Reading a nanobody interface one change at a time

The target was a signal transducing protein from Bacteroidota, 68 residues long in the form used here and possibly one domain of a longer chain.

Target sequence: MRDWQSVFKDNREYRALIVKEVLEDLDMQPVIVNKKVSAYGFGNFEIFVAPDQVIRAIKIIKEEIKFE

The binder was a nanobody, a single antibody domain that usually meets its target through three variable loops, the CDRs, carried on a conserved framework. Its residues are numbered straight along the chain, not by an antibody scheme.

Starting binder sequence: DVQLVESGGGLVQAGGSLRLSCAASGFTSDDVLHYWGRQAPGKGREWVSGIYMDEMYKAYASSVKGRFTISRDNAKNTLYLQMNNLKPEDTALYYCVKYDYSSNDDGEVEVDRRYWGQGTQVTVSS

Modelled complex:
């Protein structure tokens, strides 16, 4: 992942997996990384997308996915 | 011998309700993501709703939130989608998906295998 940027971070695996599947279905080629060394309460799971997808991905995550 | 079989689709008037079922067999994993997707004629696939860890964690597409309810019976290994206040734009082939994943040595999470049902048709007439 050369220029790819993080668009989602959460320590709850299910949320990251849902985000990945939503973006995958939109052909945005998301990558999910499990960063088990994150010790300070920031997410253990991050979603990355290519630079030209960042704004679109953030908007979709904020507006289209409703977690309970 | 891993299978997902959807049922419960049909023709319904706008404002009506349907309950979809997805029976899963041949799986041995516990904490997998299980979700409903749909595909309308001539359109791409759309994620609808997902569930993780029994009914503890649920998520919905904004277009169906408040109208659809996802649930799962882990003893029966069956996923449900209760669809209320149906609209013509909900017309689609509805399918369930279950998948396994793993982390590689670099910590990247990869989807090892996705399992797809054949789908059940939902048609909402105006």
């Amino acid at each position: 992942m050369r220029d790819w940027q993080s668009v989602f971070k959460d320590n709850r695996e299910y949320r990251a997996l849902i985000v990945k599947e939503v973006l995958e279905d939109l052909d945005m080629q998301p990558v999910i990384v499990n960063k088990k060394v994150s010790a300070y309460g920031f997410g253990n799971f991050e979603i990355f997308v290519a630079p030209d997808q960042v704004i679109r991905a953030i908007k979709i995550i904020k507006e289209e996915i409703k977690f309970e | 011998d891993v299978q997902l079989v959807e049922s419960g689709g049909g023709l319904v008037q706008a404002g009506g309700s349907l309950r979809l079922s997805c029976a899963a067999s041949g799986f041995t994993s516990d904490d997998v993501l299980h979700y409903w997707g749909r595909q309308a004629p001539g359109k791409g696939r759309e994620w609808v709703s997902g569930i993780y860890m029994d009914e503890m964690y649920k998520a919905y597409a904004s277009s169906v939130k408040g109208r659809f309810t996802i649930s799962r019976d882990n003893a029966k290994n069956t996923l449900y989608l209760q669809m209320n206040n149906l609209k013509p734009e909900d017309t689609a082939l509805y399918y369930c998906v279950k998948y396994d994943y793993s982390s590689n040595d670099d910590g990247e999470v990869e989807v090892d295998r996705r399992y797809w049902g054949q789908g059940t048709q939902v048609t909402v007439s105006s």

Structures and outcomes alike were computed, not measured: each complex was predicted, and its interface was judged from that prediction.

In the starting model, the binder covered helical target residues between Glu13 and Asp25 and ran along the target's end, from Glu63 to Glu68. From CDR1, Leu33 rested on the target's Leu17, Ile18 and Glu21, and Tyr35 also touched Glu21. Framework Trp47 covered Ile18 and Val22. In CDR2, Tyr52 and Tyr57 met the target's Tyr14, while Ala59 sat against Ile18 and Phe67. Binder residues 58, 60 and 62 formed backbone hydrogen bonds with the target's Glu68, Lys66 and Glu64. CDR3 reached Leu17 and Glu21, and also the target's Val31, Ile32 and Asn34. Each mutant below was compared with the current lead, at first this starting design.

The first mutant carried isoleucine in place of Tyr52, in CDR2. It came out behind in the prediction, so the starting design stayed in the lead. Tyr52 had hydrogen-bonded to the target's Glu13 and lain against Tyr14; Ile52 was not placed with confidence. A likely reason is that isoleucine has neither an aromatic ring nor a side-chain group that can hydrogen-bond.

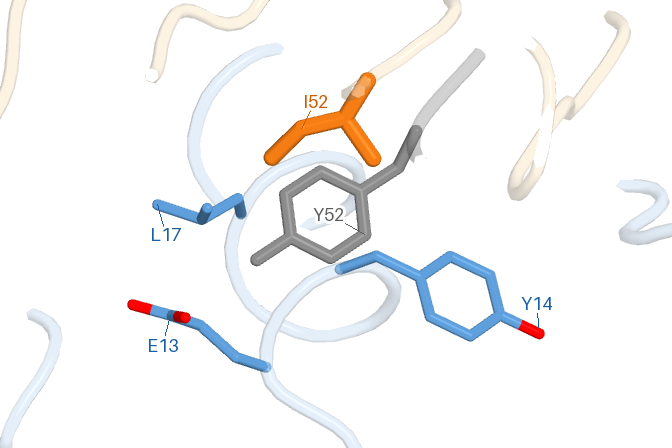
Isoleucine (orange) in place of the binder's Tyr52 (gray), with the target's Glu13, Tyr14 and Leu17 in blue. The close-ups each come from a single predicted structure, whose polar contacts are dashed; the description keeps to bonds found in a majority of the models.

The next mutant combined two CDR3 changes, valine in place of Gly107 and methionine in place of Glu108. It came out level with the current lead in the prediction and was not carried forward. Residue 107 kept its backbone hydrogen bond with the target's Asn34, and residue 108 still touched Val31. Tyr99 gained a hydrogen bond to the target's Glu21, without a visible benefit. The preserved contacts may explain the small effect.

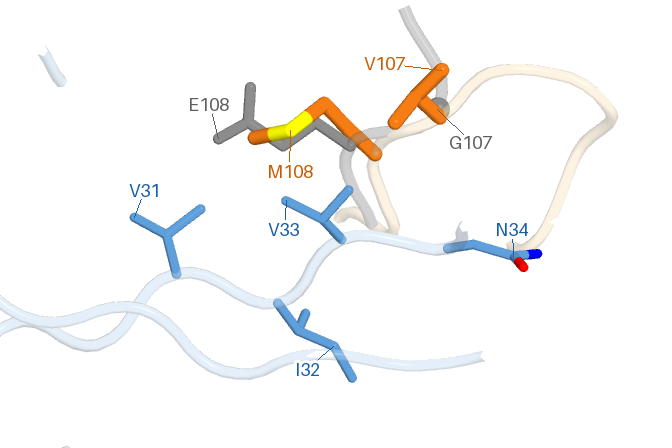
Valine in place of Gly107 and methionine in place of Glu108, near the target's Val31, Ile32, Val33 and Asn34.

Position 107 was then given glutamate in place of Gly107. This mutant came out ahead in the prediction and became the current lead. The backbone hydrogen bond with the target's Asn34 remained, while the binder's Asp105 gained a salt bridge with the target's Lys36. That pairing of opposite charges may have helped, but no new contact by Glu107's own side chain was seen.

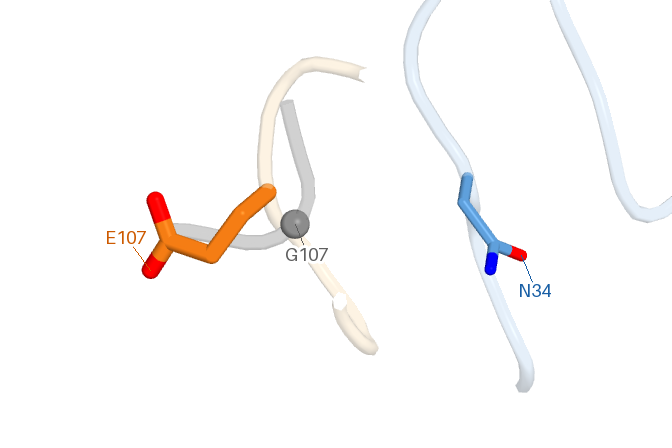
Glutamate in place of Gly107, beside the target's Asn34.

Another mutant had tryptophan in place of Tyr35, in CDR1, and leucine in place of Ala59, in CDR2. It came out far behind in the prediction, leaving the lead unchanged. Tyr35 had touched the target's Glu21, and Ala59 had sat against Ile18 and Phe67; neither replacement was placed with confidence. Both new side chains are larger, so crowding is a plausible cause, though the pair cannot show which change did the harm.

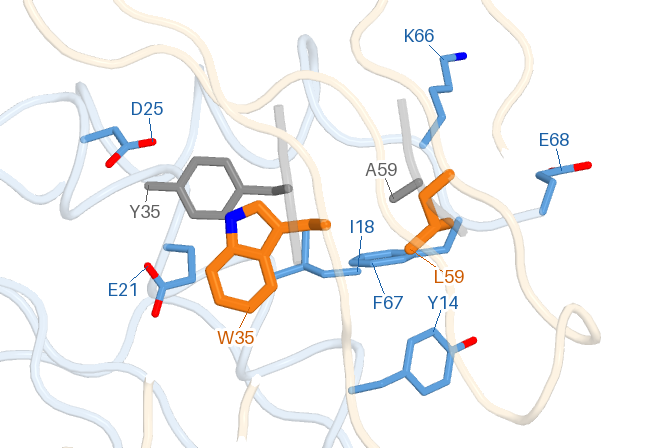
Tryptophan in place of Tyr35 and leucine in place of Ala59, with the target's Tyr14, Ile18, Glu21, Asp25, Lys66, Phe67 and Glu68.

Leucine in place of Tyr52 was tried together with alanine in place of Glu107. The double mutant came out behind in the prediction, and the current lead stood. Tyr52 had been resting on the target's Tyr14 and Leu17, and residue 107 had held its backbone bond with Asn34; the model placed neither new residue reliably. Loss of the tyrosine ring may again have mattered, as with isoleucine, but the change at 107 could have contributed.

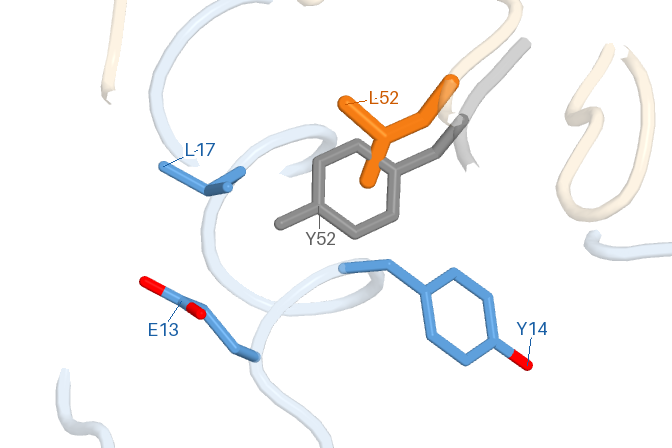
Leucine in place of Tyr52, near the target's Glu13, Tyr14 and Leu17.

In CDR3, tryptophan in place of Tyr99 gave a mutant that came out about even with the current lead in the prediction, so it was not adopted. Tyr99 had lain against the target's Glu21; Trp99 did the same and also reached Lys20. One aromatic side chain probably stood in for the other, with the added contact bringing no clear gain.

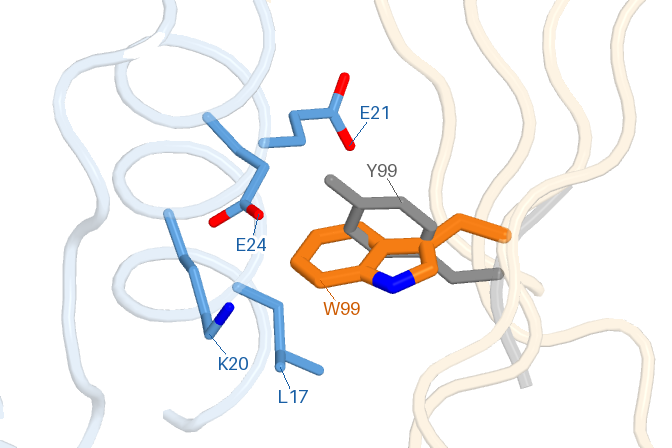
Tryptophan in place of Tyr99, with the target's Leu17, Lys20, Glu21 and Glu24.

The following mutant paired glutamine in place of Tyr35 with glutamine in place of Glu108. Its result in the prediction was neither ahead nor behind, and the lead did not change. Gln35 still touched the target's Glu21, whereas residue 108 lost its already slight contact with Ile32 and Val33. Trp47 gained a hydrogen bond from its backbone to the target's Asp25 and contact with Ile65, but Tyr99 and Tyr101 lost their contacts with Glu21 and Leu17. These gains and losses may have balanced.

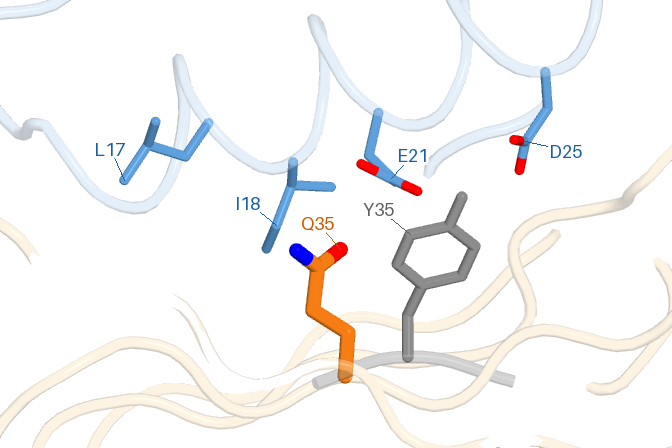
Glutamine in place of Tyr35, near the target's Leu17, Ile18, Glu21 and Asp25.

At the far end of CDR2, tyrosine was put in place of Lys58. The mutant came out far behind in the prediction and was dropped. Lys58 had shared a backbone hydrogen bond with the target's Glu68; Tyr58 had no dependable placement. The swap removed a positive charge close to an acidic residue, which may be part of the reason.

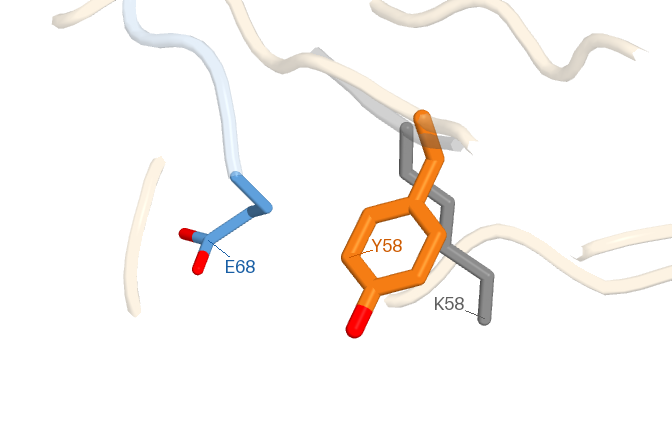
Tyrosine in place of Lys58, beside the target's Glu68.

Arginine in place of Tyr57, also in CDR2, came out far ahead in the prediction, and this mutant became the current lead. Residue 57 lay against the target's Tyr14 both before and after. Elsewhere, the binder's Val32 gained contact with Leu17 and Arg114 with Glu24, while the salt bridge between Asp105 and Lys36 disappeared. A polar side chain may suit this position better than tyrosine, but the contacts do not account for so large an effect.

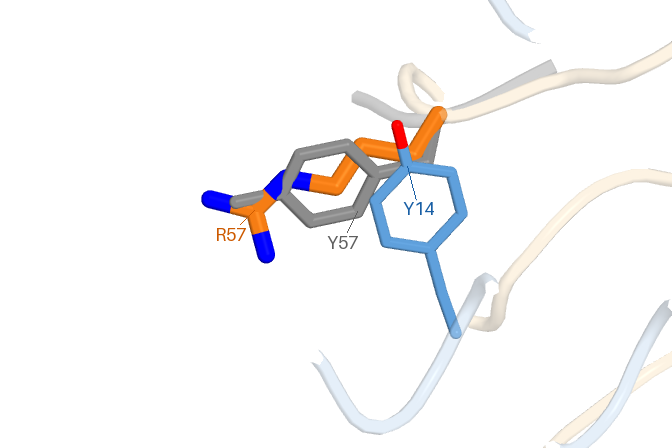
Arginine in place of Tyr57, against the target's Tyr14.

Isoleucine in place of Val109, in CDR3, made a mutant that came out behind in the prediction, so the arginine-bearing lead was kept. Ile109 actually gained contacts, with a backbone hydrogen bond to the target's Ile32 and packing against Ile32, Asn34 and Phe45. Yet Arg45 lost its side-chain hydrogen bond to the backbone of Asp25, and Asp112 lost its salt bridge with Lys20. Those polar losses may have outweighed the added greasy contact.

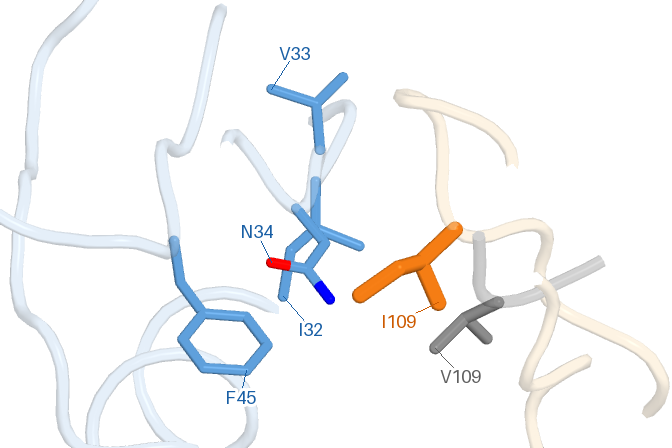
Isoleucine in place of Val109, near the target's Ile32, Val33, Asn34 and Phe45.

Lysine in place of Leu33 and glutamine in place of Val109 were tested together. This mutant came out behind in the prediction, and the current lead held. Leu33 had rested on the target's Leu17, Ile18 and Glu21; Lys33 instead brought its positive charge near Lys20. Residue 109 had no steady contact in either version. Repulsion between like charges and the loss of a greasy side chain are reasonable suspects, though the second change was not tested separately.

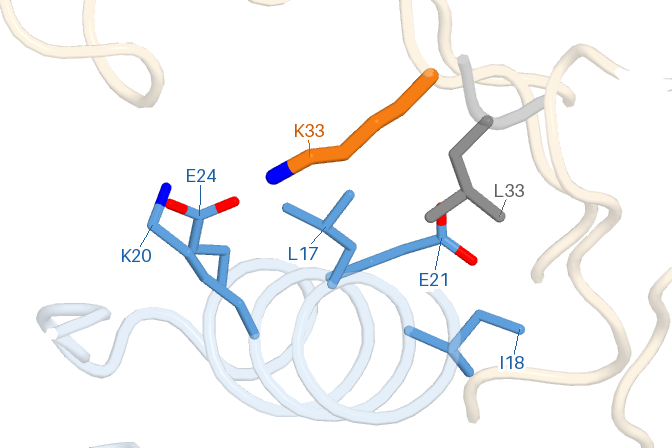
Lysine in place of Leu33, with the target's Leu17, Ile18, Lys20, Glu21 and Glu24.

Two neighbors in CDR2 changed next: arginine in place of Lys58 and tyrosine in place of Ala59. The mutant came out far behind in the prediction and was not retained. The lead's backbone bond from residue 58 to the target's Glu68, and Ala59's contacts with Ile18 and Phe67, gave way to uncertain placements. Since arginine keeps the positive charge, the much bulkier residue at 59 is a likely source of trouble, but not a proven one.

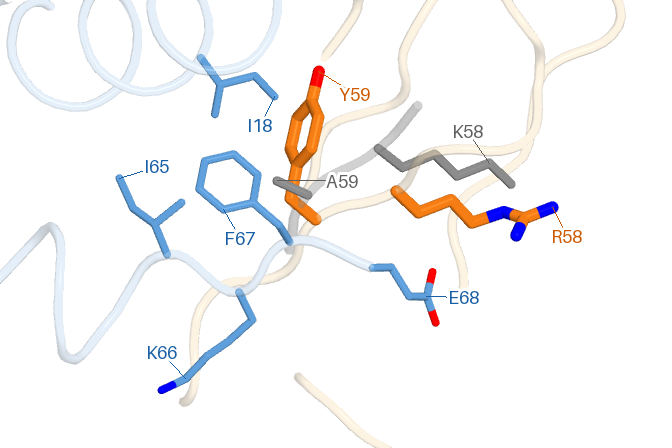
Arginine in place of Lys58 and tyrosine in place of Ala59, near the target's Ile18, Ile65, Lys66, Phe67 and Glu68.

With leucine in place of Val32, in CDR1, the mutant came out behind in the prediction. The lead therefore kept its valine. Both side chains lay against the target's Leu17, so the listed contacts do not explain the result. Leucine's slightly greater size may fit less well here.

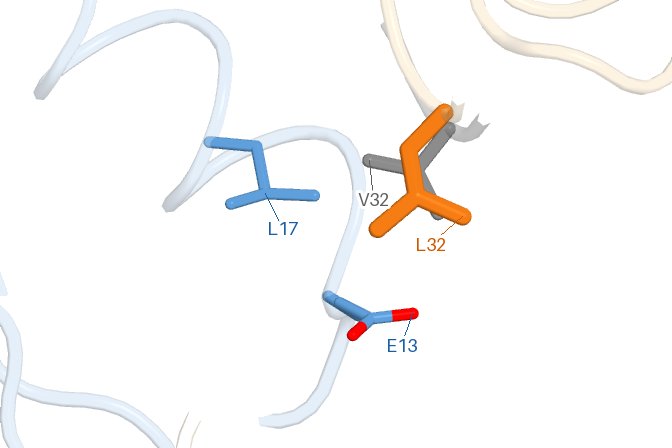
Leucine in place of Val32, with the target's Glu13 and Leu17.

Valine in place of Lys58 was the next single change. It, too, came out behind in the prediction, and the lead remained as it was. The backbone hydrogen bond with the target's Glu68 survived, and Val58 even lay against that residue. What valine lacked was lysine's positive charge, a plausible loss beside an acidic partner.

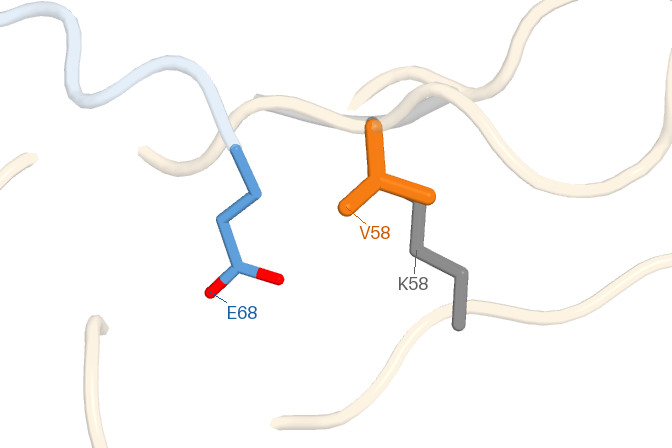
Valine in place of Lys58, beside the target's Glu68.

A further mutant placed aspartate in place of Arg57 and glycine in place of Asn104, in CDR3. It came out ahead in the prediction and became the current lead. Asp57 still touched the target's Tyr14, and residue 104 had no steady contact before or after. Leu33 gained Tyr14 but lost Glu21, Trp47 gained Ile65, and Tyr99 gained a hydrogen bond to Glu21. Meanwhile, Tyr52 lost its bond to Glu13, and Arg45 lost its bond to the backbone of Asp25. The rearranged contacts may favor the mutant overall, but credit cannot be divided between the two changes.

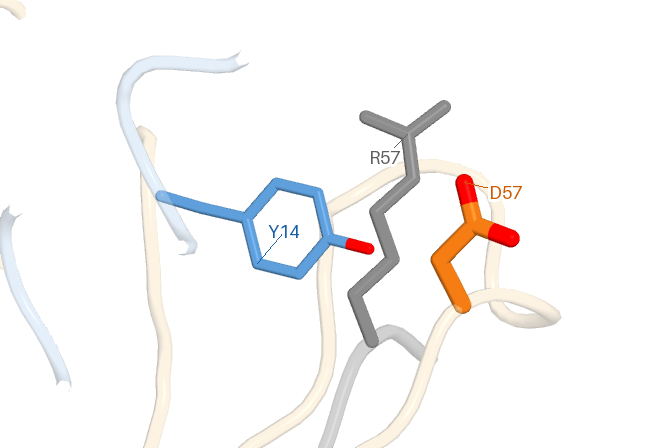
Aspartate in place of Arg57, against the target's Tyr14.

Histidine in place of Tyr35 was then combined with tyrosine in place of Arg114, in CDR3. The result was far behind in the prediction, and the current lead survived. His35 kept both the hydrogen bond and the contact with the target's Glu21. Arg114, however, had formed salt bridges with Glu21 and Glu24, while Tyr114 made only marginal contact with Lys20 and Glu24. The whole binder also shifted. Loss of arginine's charge is a likely contributor, although the histidine change cannot be excluded.

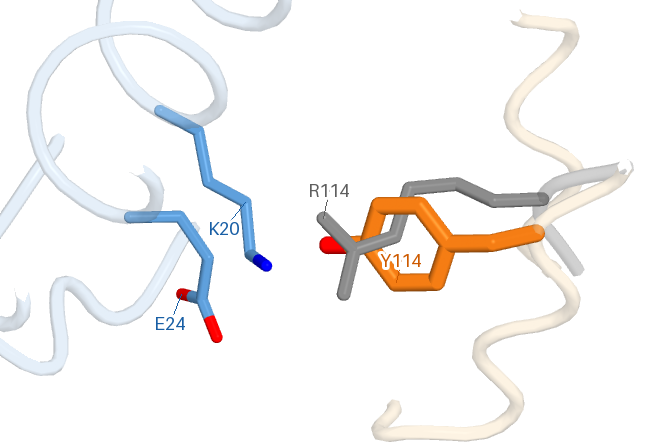
Tyrosine in place of Arg114, with the old binder laid onto the new pose and the target's Lys20 and Glu24 shown.

Leucine in place of Tyr35 came with asparagine in place of Asp112, in CDR3. This mutant came out behind in the prediction and was set aside. Tyr35's hydrogen bond to the target's Glu21 was gone, leaving Leu35 with only a faint contact, while residue 112 had no steady contact in either version. Leucine's inability to hydrogen-bond through its side chain may explain part of the drop. A regained salt bridge between Asp105 and Lys36 did not rescue it.

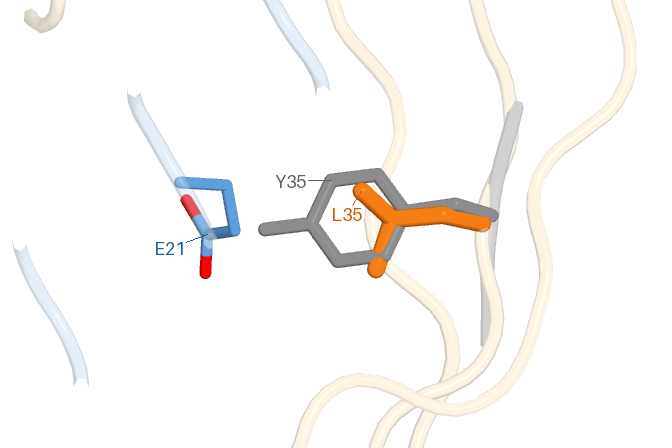
Leucine in place of Tyr35, near the target's Glu21.

Aspartate in place of Glu110, in CDR3, left the mutant on a par with the current lead in the prediction, so the lead was unchanged. Neither side chain had a steady contact with the target. They also carry the same charge, which fits the lack of effect.

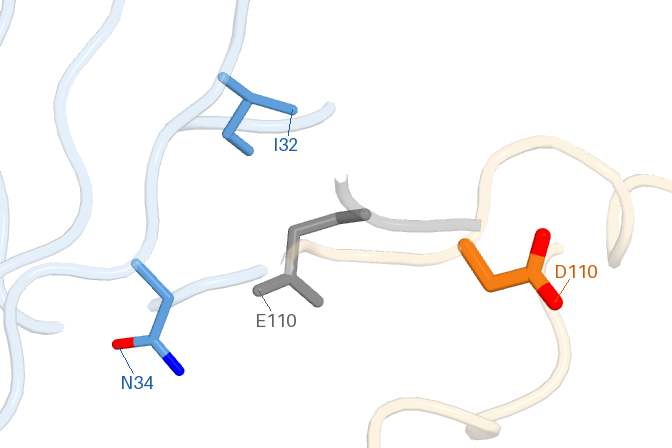
Aspartate in place of Glu110, with the target's Ile32 and Asn34 nearby.

The best design overall was therefore the mutant with Asp57, Gly104 and Glu107, which came out far ahead of the starting design in the prediction.

Best binder sequence: DVQLVESGGGLVQAGGSLRLSCAASGFTSDDVLHYWGRQAPGKGREWVSGIYMDEMDKAYASSVKGRFTISRDNAKNTLYLQMNNLKPEDTALYYCVKYDYSSGDDEEVEVDRRYWGQGTQVTVSS

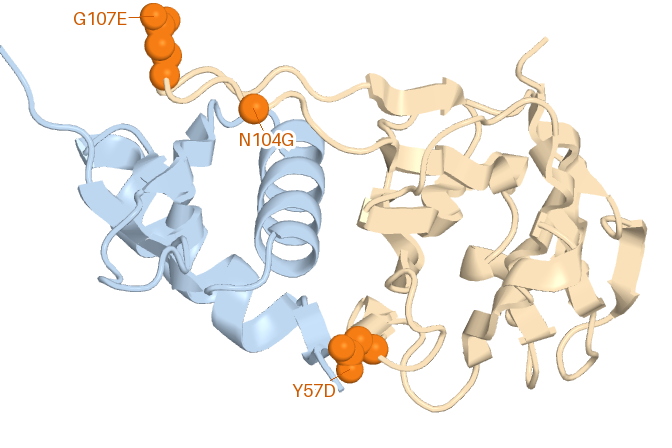
The whole complex, with the target in pale blue, the binder in pale orange and the side chains that differ from the start as orange spheres.

For this target, the predictions favored a greasy center with polar contacts around it. Val32, Leu33 and Trp47 covered the target's Leu17, Ile18 and Val22. Leucine at 32 was unfavorable, and so was lysine at 33, though the latter was tested only in a pair. Tyr52 belonged against Tyr14: isoleucine alone, and leucine in a pair, both came out behind. Position 57, touching the same target tyrosine, favored arginine over tyrosine, then aspartate alongside Gly104, so a polar side chain seems more important there than a particular charge.

Near the target's acidic Glu68, Lys58 was the favored choice over tyrosine or valine. Its neighbor Ala59 probably needs to stay small, although both larger replacements were tested with other changes. Around Glu21, position 99 accepted either tyrosine or tryptophan. Position 35 is less settled because every change there was paired; glutamine was tolerated, while the pair containing leucine fell behind. Arg114 is worth keeping for its salt bridges with Glu21 and Glu24, with the same caution about paired changes. In CDR3, glutamate at 107 was favored over glycine, and isoleucine at 109 showed that more contacts need not mean a better predicted interface. The changes to avoid are those that crowd position 59, put positive charge near Lys20, or strip positive charge from the side facing the target's glutamates.